The target was small ribosomal subunit protein bS6m from Gnathostomata.

Target sequence: MPRYELALIVKAMQRPDTAAALRRTIEALMERGAVVRNLENLGEKNLPFRIFKHNQRHSRGGYFLVDFEAPPTLIPSMLDYLGRDIDVVRPTILKRQPVRTTAEECAGMGQPDYEAKFQSKRK

Starting nanobody (VHH), numbered sequentially along the chain: EVQLVESGGGVVQPGGSLRLSCAASGFTISDYVMSWVRQAPGKGPEWVSSILDSYGITLYADSVKGRFTISRDNSKNTLYLQMNSLRPEDTALYYCAKELMAFGEIDYSSQGTLVTVSS

In silico complex, binder last:
């Protein structure tokens, strides 16, 4: 099965509510036949832009990264499900690829600096 | 190297329509999350819409859902935003962006095109 990465932003909530939203997300993935490989809590962060969703304008959110394998045909239904979850601000799924950029462009410090923004929970 | 060049902004009456274009070079847009972001005068940037990688699935902020349509033409490596039923509150500088890791962090963005909806 192809491998995917769910970049999940949930609304800023108390820990029990955040955990419940994440549990629903993982259960929905597995119910659709996904194999969850890894789950990371990247912490609560400021959004790079405001997002108006579920009758609220969000400026902060809880960031989670879910690494999973699934049939490609299930991805649209999973995104549709997450879009309806009132605690989910933005669900984005990317196909995991080793390298899509063929240029080893370390052009200054852009790439490492971007990844460092997430280091508080990942590294 | 990587460039995003947008066009299609202008002045339009409320209820009108406008189509924005964003031509990309230096990367393949279908491999990444591509987004439209807007910034109204005196306000911070606000997410409008995204189109996901090779699946072409679209996401919208609730404020534009049902009125705006994001799309792309992979053969032209070009991103589009069809804006219908425009309102004065849609007045903003609109720019397209390539996201870094799909959390909304912008890797590259266009300079922006002004959309003015005058009542």
């Amino acid at each position: 099965m192809p491998r995917y990465e769910l970049a999940l932003i949930v609304k800023a909530m108390q820990r029990p509510d955040t955990a419940a939203a994440l549990r629903r997300t993982i259960e929905a993935l597995m119910e659709r036949g996904a194999v969850v490989r890894n789950l990371e809590n990247l912490g609560e962060k400021n959004l790079p832009f405001r997002i108006f969703k579920h009758n609220q304008r969000h400026s902060r959110g809880g960031y989670f990264l879910v690494d999973f394998e699934a049939p490609p045909t299930l991805i649209p239904s999973m995104l549709d499900y997450l879009g309806r979850d009132i605690d989910v601000v933005r669900p984005t799924i990317l196909k995991r690829q080793p390298v899509r950029t063929t240029a080893e462009e370390c052009a200054g410090m852009g790439q490492p600096d971007y990844e460092a923004k997430f280091q508080s929970k990942r590294k | 190297e990587v460039q995003l060049v947008e066009s299609g902004g202008g002045v339009v009456q409320p209820g009108g329509s406008l189509r924005l274009s964003c031509a990309a070079s230096g990367f393949t847009i279908s491999d990444y999350v591509m987004s439209w972001v807007r910034q109204a005068p005196g306000k911070g940037p606000e997410w409008v819409s995204s189109i996901l990688d090779s699946y072409g699935i679209t996401l919208y902020a609730d404020s534009v859902k049902g009125r705006f349509t994001i799309s792309r033409d992979n053969s032209k490596n070009t991103l589009y935003l069809q804006m219908n039923s425009l309102r004065p509150e849609d007045t903003a500088l609109y720019y397209c962006a390539k996201e870094l890791m799909a959390f909304g962090e912008i890797d590259y963005s266009s300079q922006g095109t002004l959309v003015t909806v005058s009542s």

All structures and binding changes described here were predicted by computation rather than measured.

The first design carried Y32F/D53Y. Binder Y32 had no stable contact with the target, while D53 lay against target L94 and hydrogen-bonded to the K95 backbone. Predicted affinity was lower, so the starting design remained the running best. F32 was equally unengaged, and Y53 spread over target I93, L94 and K95, with backbone hydrogen bonds to the latter two. Binder G44 lost its hydrogen bond to target R50, but the contacts did not clearly explain the decline.

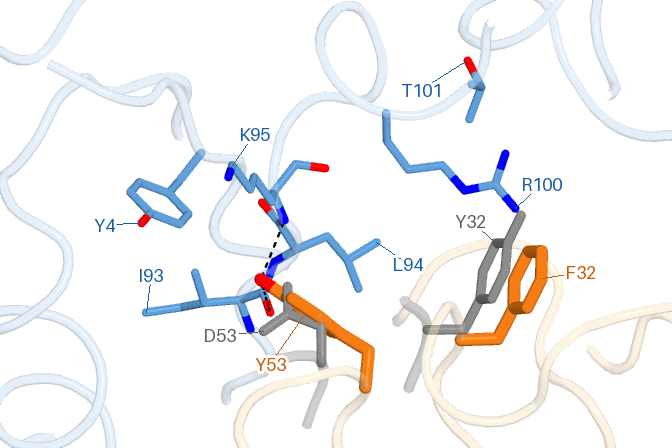
Y32F/D53Y near target I93, L94 and K95, with old side chains in gray, new ones in orange and target residues in blue. Only one of the repeated predictions is pictured each time, with dashes for its possible hydrogen bonds; the text counts only contacts that most of the models share.

F103P/G104E changed binder F103, which nestled among target A7, L8, I9, L42, Y63, F64 and L65, and G104, which grazed P48, F49 and R90. This design was a much poorer predicted binder and was dropped. It could not be placed reliably on the target. Proline probably could not cover that hydrophobic patch as an aromatic ring did, though the glutamate may also have contributed.

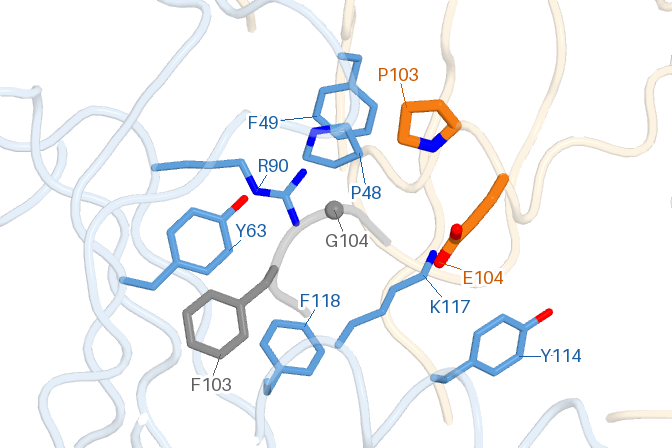
F103P/G104E laid onto the earlier design's pose, beside target P48, F49, Y63 and R90.

M101G removed a binder side chain that rested on target F118. The predicted effect was positive, and this became the running best. G101 only brushed target L94, while binder S50 gained a hydrogen bond to target R90. Glycine may have let the loop settle more comfortably, outweighing the lost methionine contact.

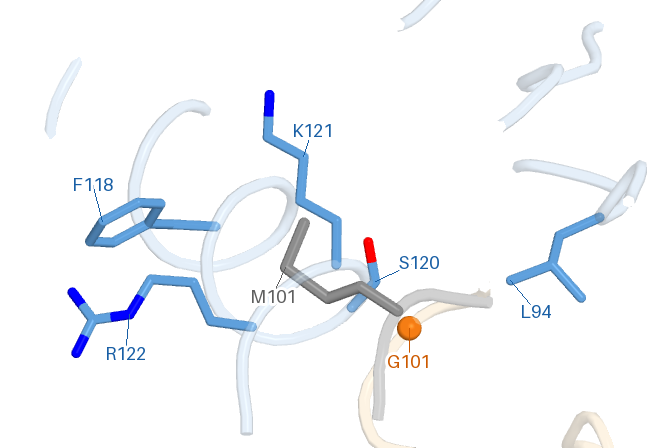
M101G with target L94 and F118.

In L100E/G101F, the edited binder residues were L100, by then without a steady partner, and G101, lightly touching target L94. The pair was computed to be strongly unfavorable and was not kept. E100 found no partner either, F101 merely skimmed target A7 and R100, and binder I106 picked up target F49. A bulky ring with little to pack against, or the added charge, could have been responsible.

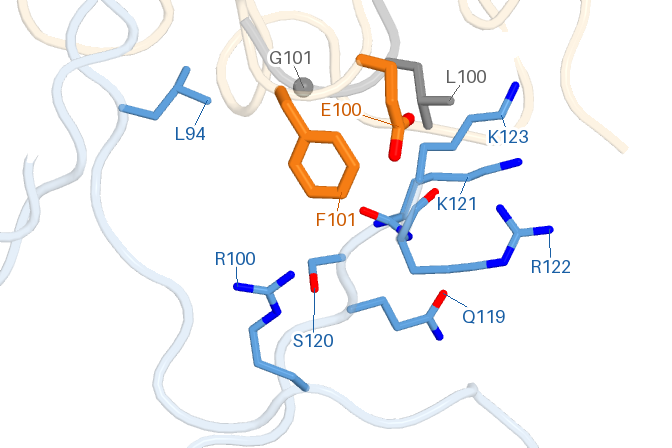
L100E/G101F near target L94, R100 and Q119 to K123.

L52V/I57L altered binder L52, which touched target T92, and I57, which lay on the helical residues I75, P76 and L79. The result was expected to be a stronger binder and became the running best. V52 kept T92, while L57 held only L79. Binder Y55 shifted from target P72 to I75, and V33 lost target L94. Packing did not grow overall, so the contacts left the gain unexplained.

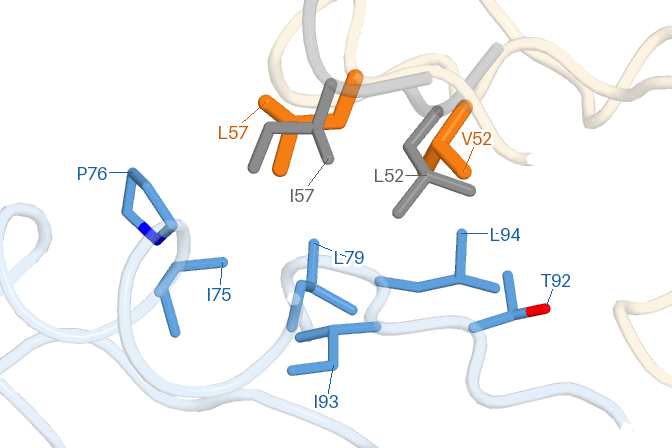
L52V/I57L with target I75, P76, L79 and T92.

S35G/A102G trimmed binder S35, in marginal contact with target R90, and A102, which packed against T92 and L94 and hydrogen-bonded through its backbone to R90. The predicted effect was negative, leaving the running best unchanged. G35 had no lasting contact, and G102 lost the packing and bonded to T92 instead. Either the missing methyl group or a loosened framework strand at position 35 might have accounted for this.

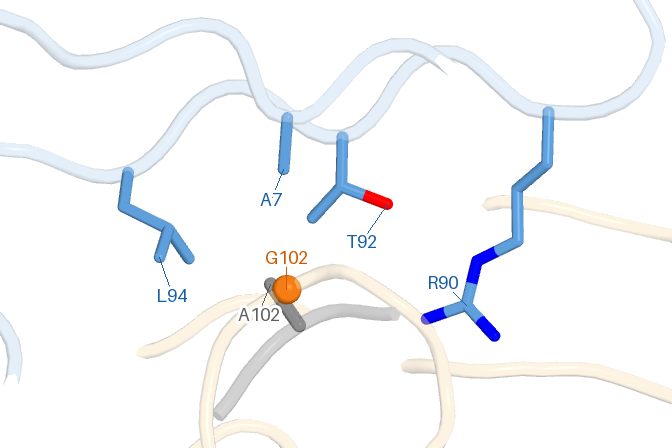
A102G with target R90, T92 and L94.

E99V/A102G paired the same alanine edit with replacement of binder E99, which formed a salt bridge with target R90. Predicted affinity was far lower, and the design was set aside. No dependable bound arrangement emerged. Since A102G had fared less badly alongside S35G, losing the charge partner of R90 was the likelier cause.

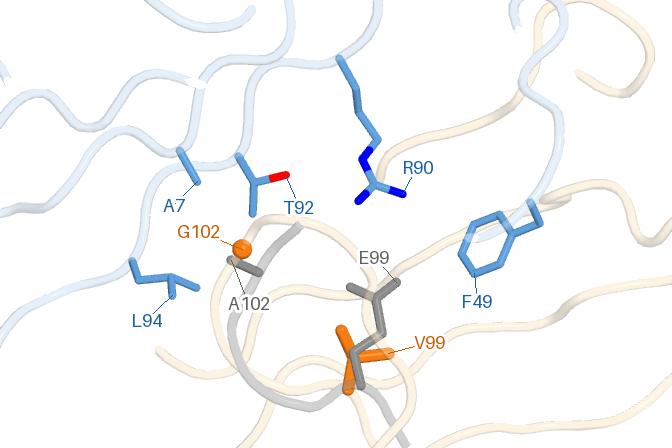
E99V/A102G near target F49, R90, T92 and L94.

Y55V/F103E replaced two binder aromatics. Y55 hydrogen-bonded to target Y4 and packed against Y4 and I75, and F103 occupied the patch around target I9, L42 and Y63. The design was expected to be a much weaker binder and went no further. Its position on the target was uncertain. A carboxylate would plausibly be costly to bury in that nonpolar patch, although its effect was not separated from that of Y55V.

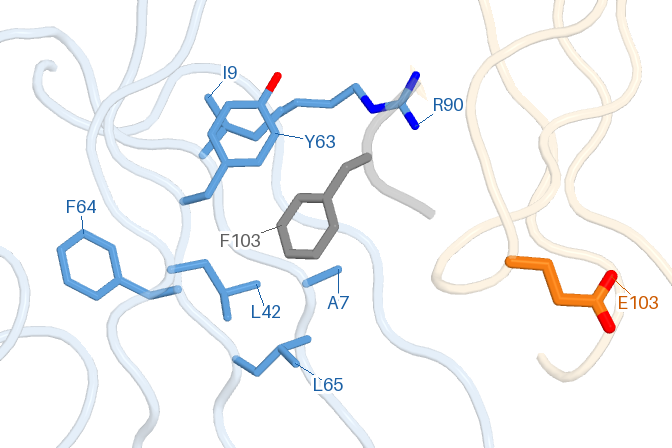
F103E laid onto the earlier design's pose, among target A7, I9, L42, Y63, F64 and L65.

L57G/G104E involved binder L57, resting on target L79, and G104, at the edge of P48, F49 and R90. The predicted effect was strongly negative, and the running best stood. G57 lost hold of the helix, and binder Y55 traded packing on target Y4 for I93. E104 pressed against target P48, F49, I51 and R90, bonding to the F49 backbone and forming a salt bridge with R90. These additions apparently could not offset the lost leucine, or came at the price of crowding the loop.

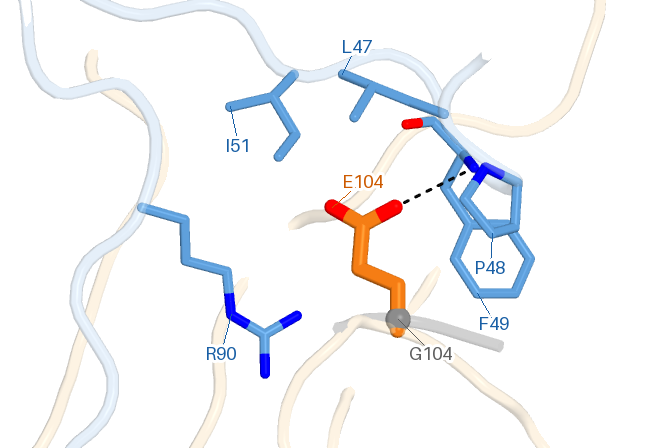
G104E with target P48, F49, I51 and R90.

V52G/A102G removed binder side chains that both touched target T92, with A102 also reaching L94. This was a better predicted binder and became the running best. G52 had no steady contact, but the G102 backbone hydrogen-bonded to both R90 and T92. Binder V33 regained target L94, D53 bonded to the K95 backbone, and Y55 moved from Y4 to P72. The smaller residues may have allowed a closer backbone approach. A102G was evidently acceptable here, which cast suspicion on its earlier partners, S35G and E99V.

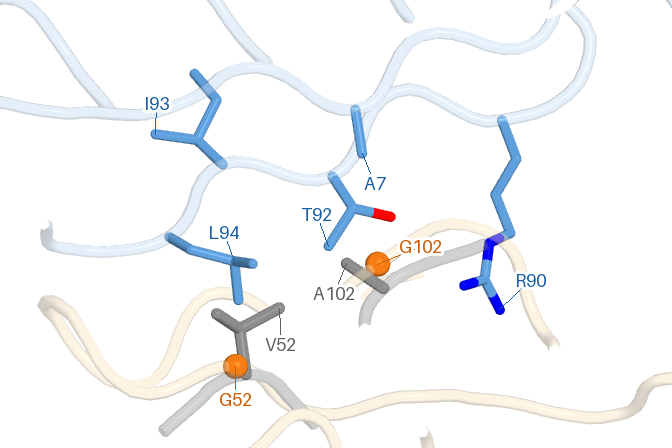
V52G/A102G near target R90, T92, I93 and L94.

G101L put a side chain back where the binder's glycine grazed target L94. It was computed to be unfavorable, so glycine stayed. L101 reached target Y114 and K117, and binder Y55 recovered Y4, but binder L59 lost target P91. Together with the methionine and phenylalanine variants, this suggested that bulk at position 101 cost more in loop fit than it returned in contacts.

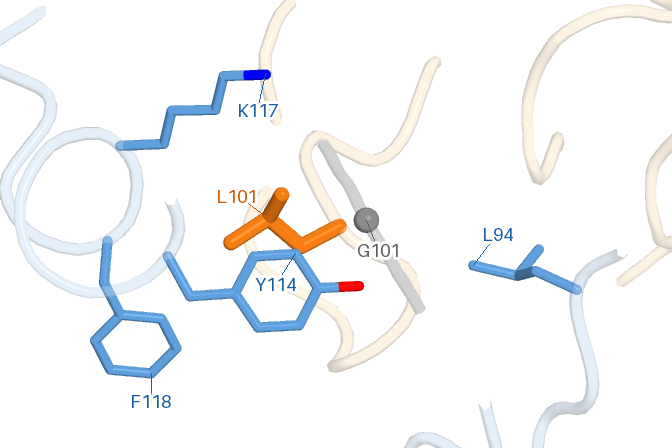
G101L with target L94, Y114, K117 and F118.

D53G/G102A changed binder D53, which lay along target L94 and K95 and bonded to the K95 backbone, and G102, whose backbone bonded to R90 and T92. Predicted affinity was much lower, and neither edit was retained. G53 kept only a faint touch on L94, whereas A102 preserved both hydrogen bonds and added packing against T92 and L94. That pointed to the missing aspartate as the probable cause.

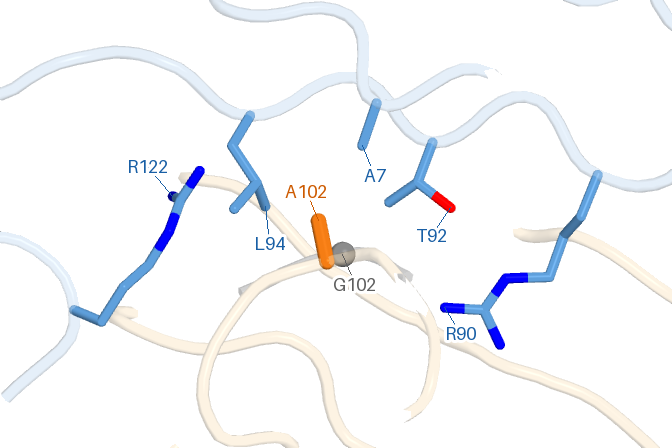
G102A with target R90, T92 and L94.

S54I/G104S enlarged two lightly engaged binder residues, S54 near target Y4 and K95, and G104 near P48, F49 and R90. The outcome was a far poorer predicted binder, which was discarded. I54 packed among target Y4, I75, I93, L94 and K95, while S104 met P48 and F49 and hydrogen-bonded to R90. Binder I106 gained target F49, but binder E46 lost its salt bridge to target R57. The added bulk may have shifted the nanobody out of its preferred seating.

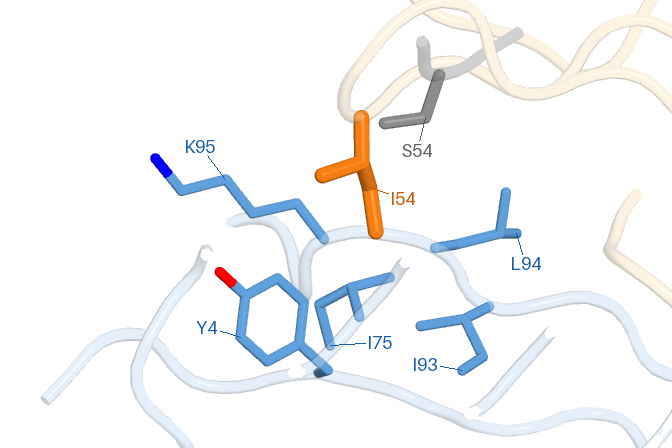
S54I among target Y4, I75, I93, L94 and K95.

G52L/Y55L edited binder G52, which had no stable partner, and Y55, which lay on target P72 and P76. The pair was computed to be favorable and became the running best. L52 packed against target I93, rather than T92 as in the starting design, and L55 kept P72. Leucines probably suited this nonpolar surface between strand and helix, though neither edit was tested alone.

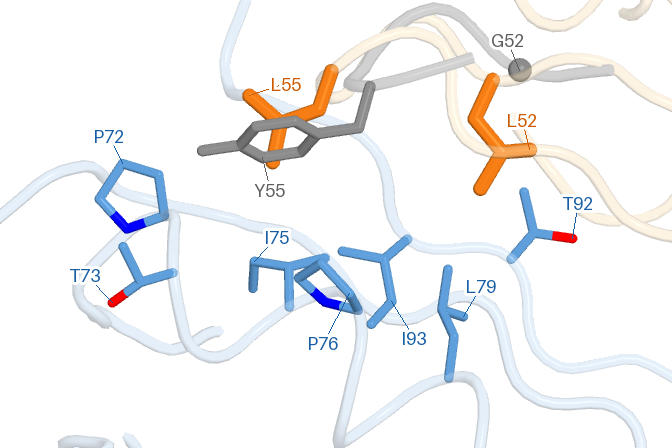
G52L/Y55L near target P72, P76, T92 and I93.

S54F/E99W replaced binder S54, now hydrogen-bonded to the backbone of target I93, and E99, the salt-bridge partner of target R90. The predicted effect was strongly negative, and the running best was unchanged. The design had no trustworthy placement on the target. Both large rings removed polar interactions, and the result resembled the earlier loss of E99.

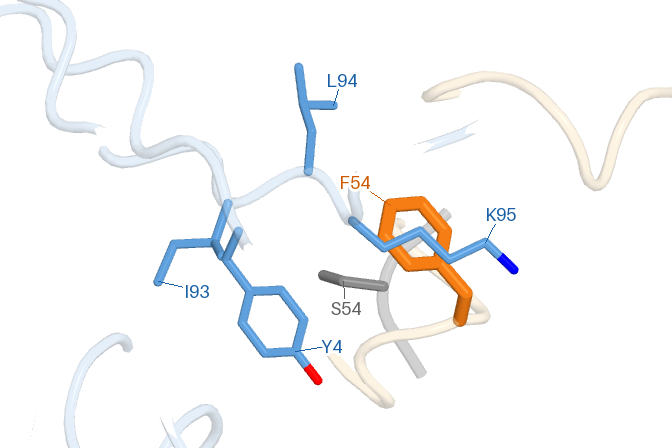
S54F laid onto the earlier design's pose, beside target Y4, I93, L94 and K95.

The best design overall carried Y55L/I57L/M101G/A102G, with position 52 back at leucine. It was a far better predicted binder than the start, and its interface was modelled with confidence.

Final sequence: EVQLVESGGGVVQPGGSLRLSCAASGFTISDYVMSWVRQAPGKGPEWVSSILDSLGLTLYADSVKGRFTISRDNSKNTLYLQMNSLRPEDTALYYCAKELGGFGEIDYSSQGTLVTVSS

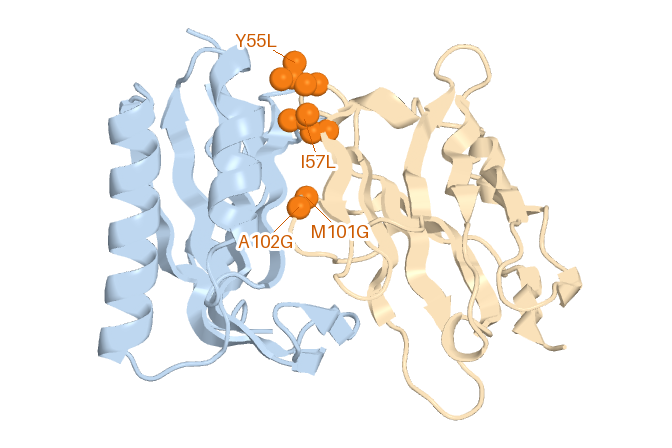
The final complex, with the target in pale blue, the binder in pale orange and side chains that differ from the start as orange spheres.

Overall, the predictions favored an aromatic ring at binder position 103 for the hydrophobic patch around target I9, L42 and Y63, a glutamate at 99 for target R90, and an aspartate at 53 for the K95 backbone. They favored leucines at 52, 55 and 57, facing target I93 and the helix from P72 to L79, and small residues in between and nearby: serine at 54 and glycine at 101, 102 and 104. Unedited framework residues completed the interface, with binder V37, P45 and W47 around target F49, binder E46 paired with target R57, and binder D62 against target F52 and K53.

The predictions disfavored charge or proline at 103, removal of the acids at 53 and 99, glycine at 35 or 57, and larger side chains at 54, 101 or 104, even when these added contacts. Only position 101 was varied alone, so the other preferences were inferred from paired edits.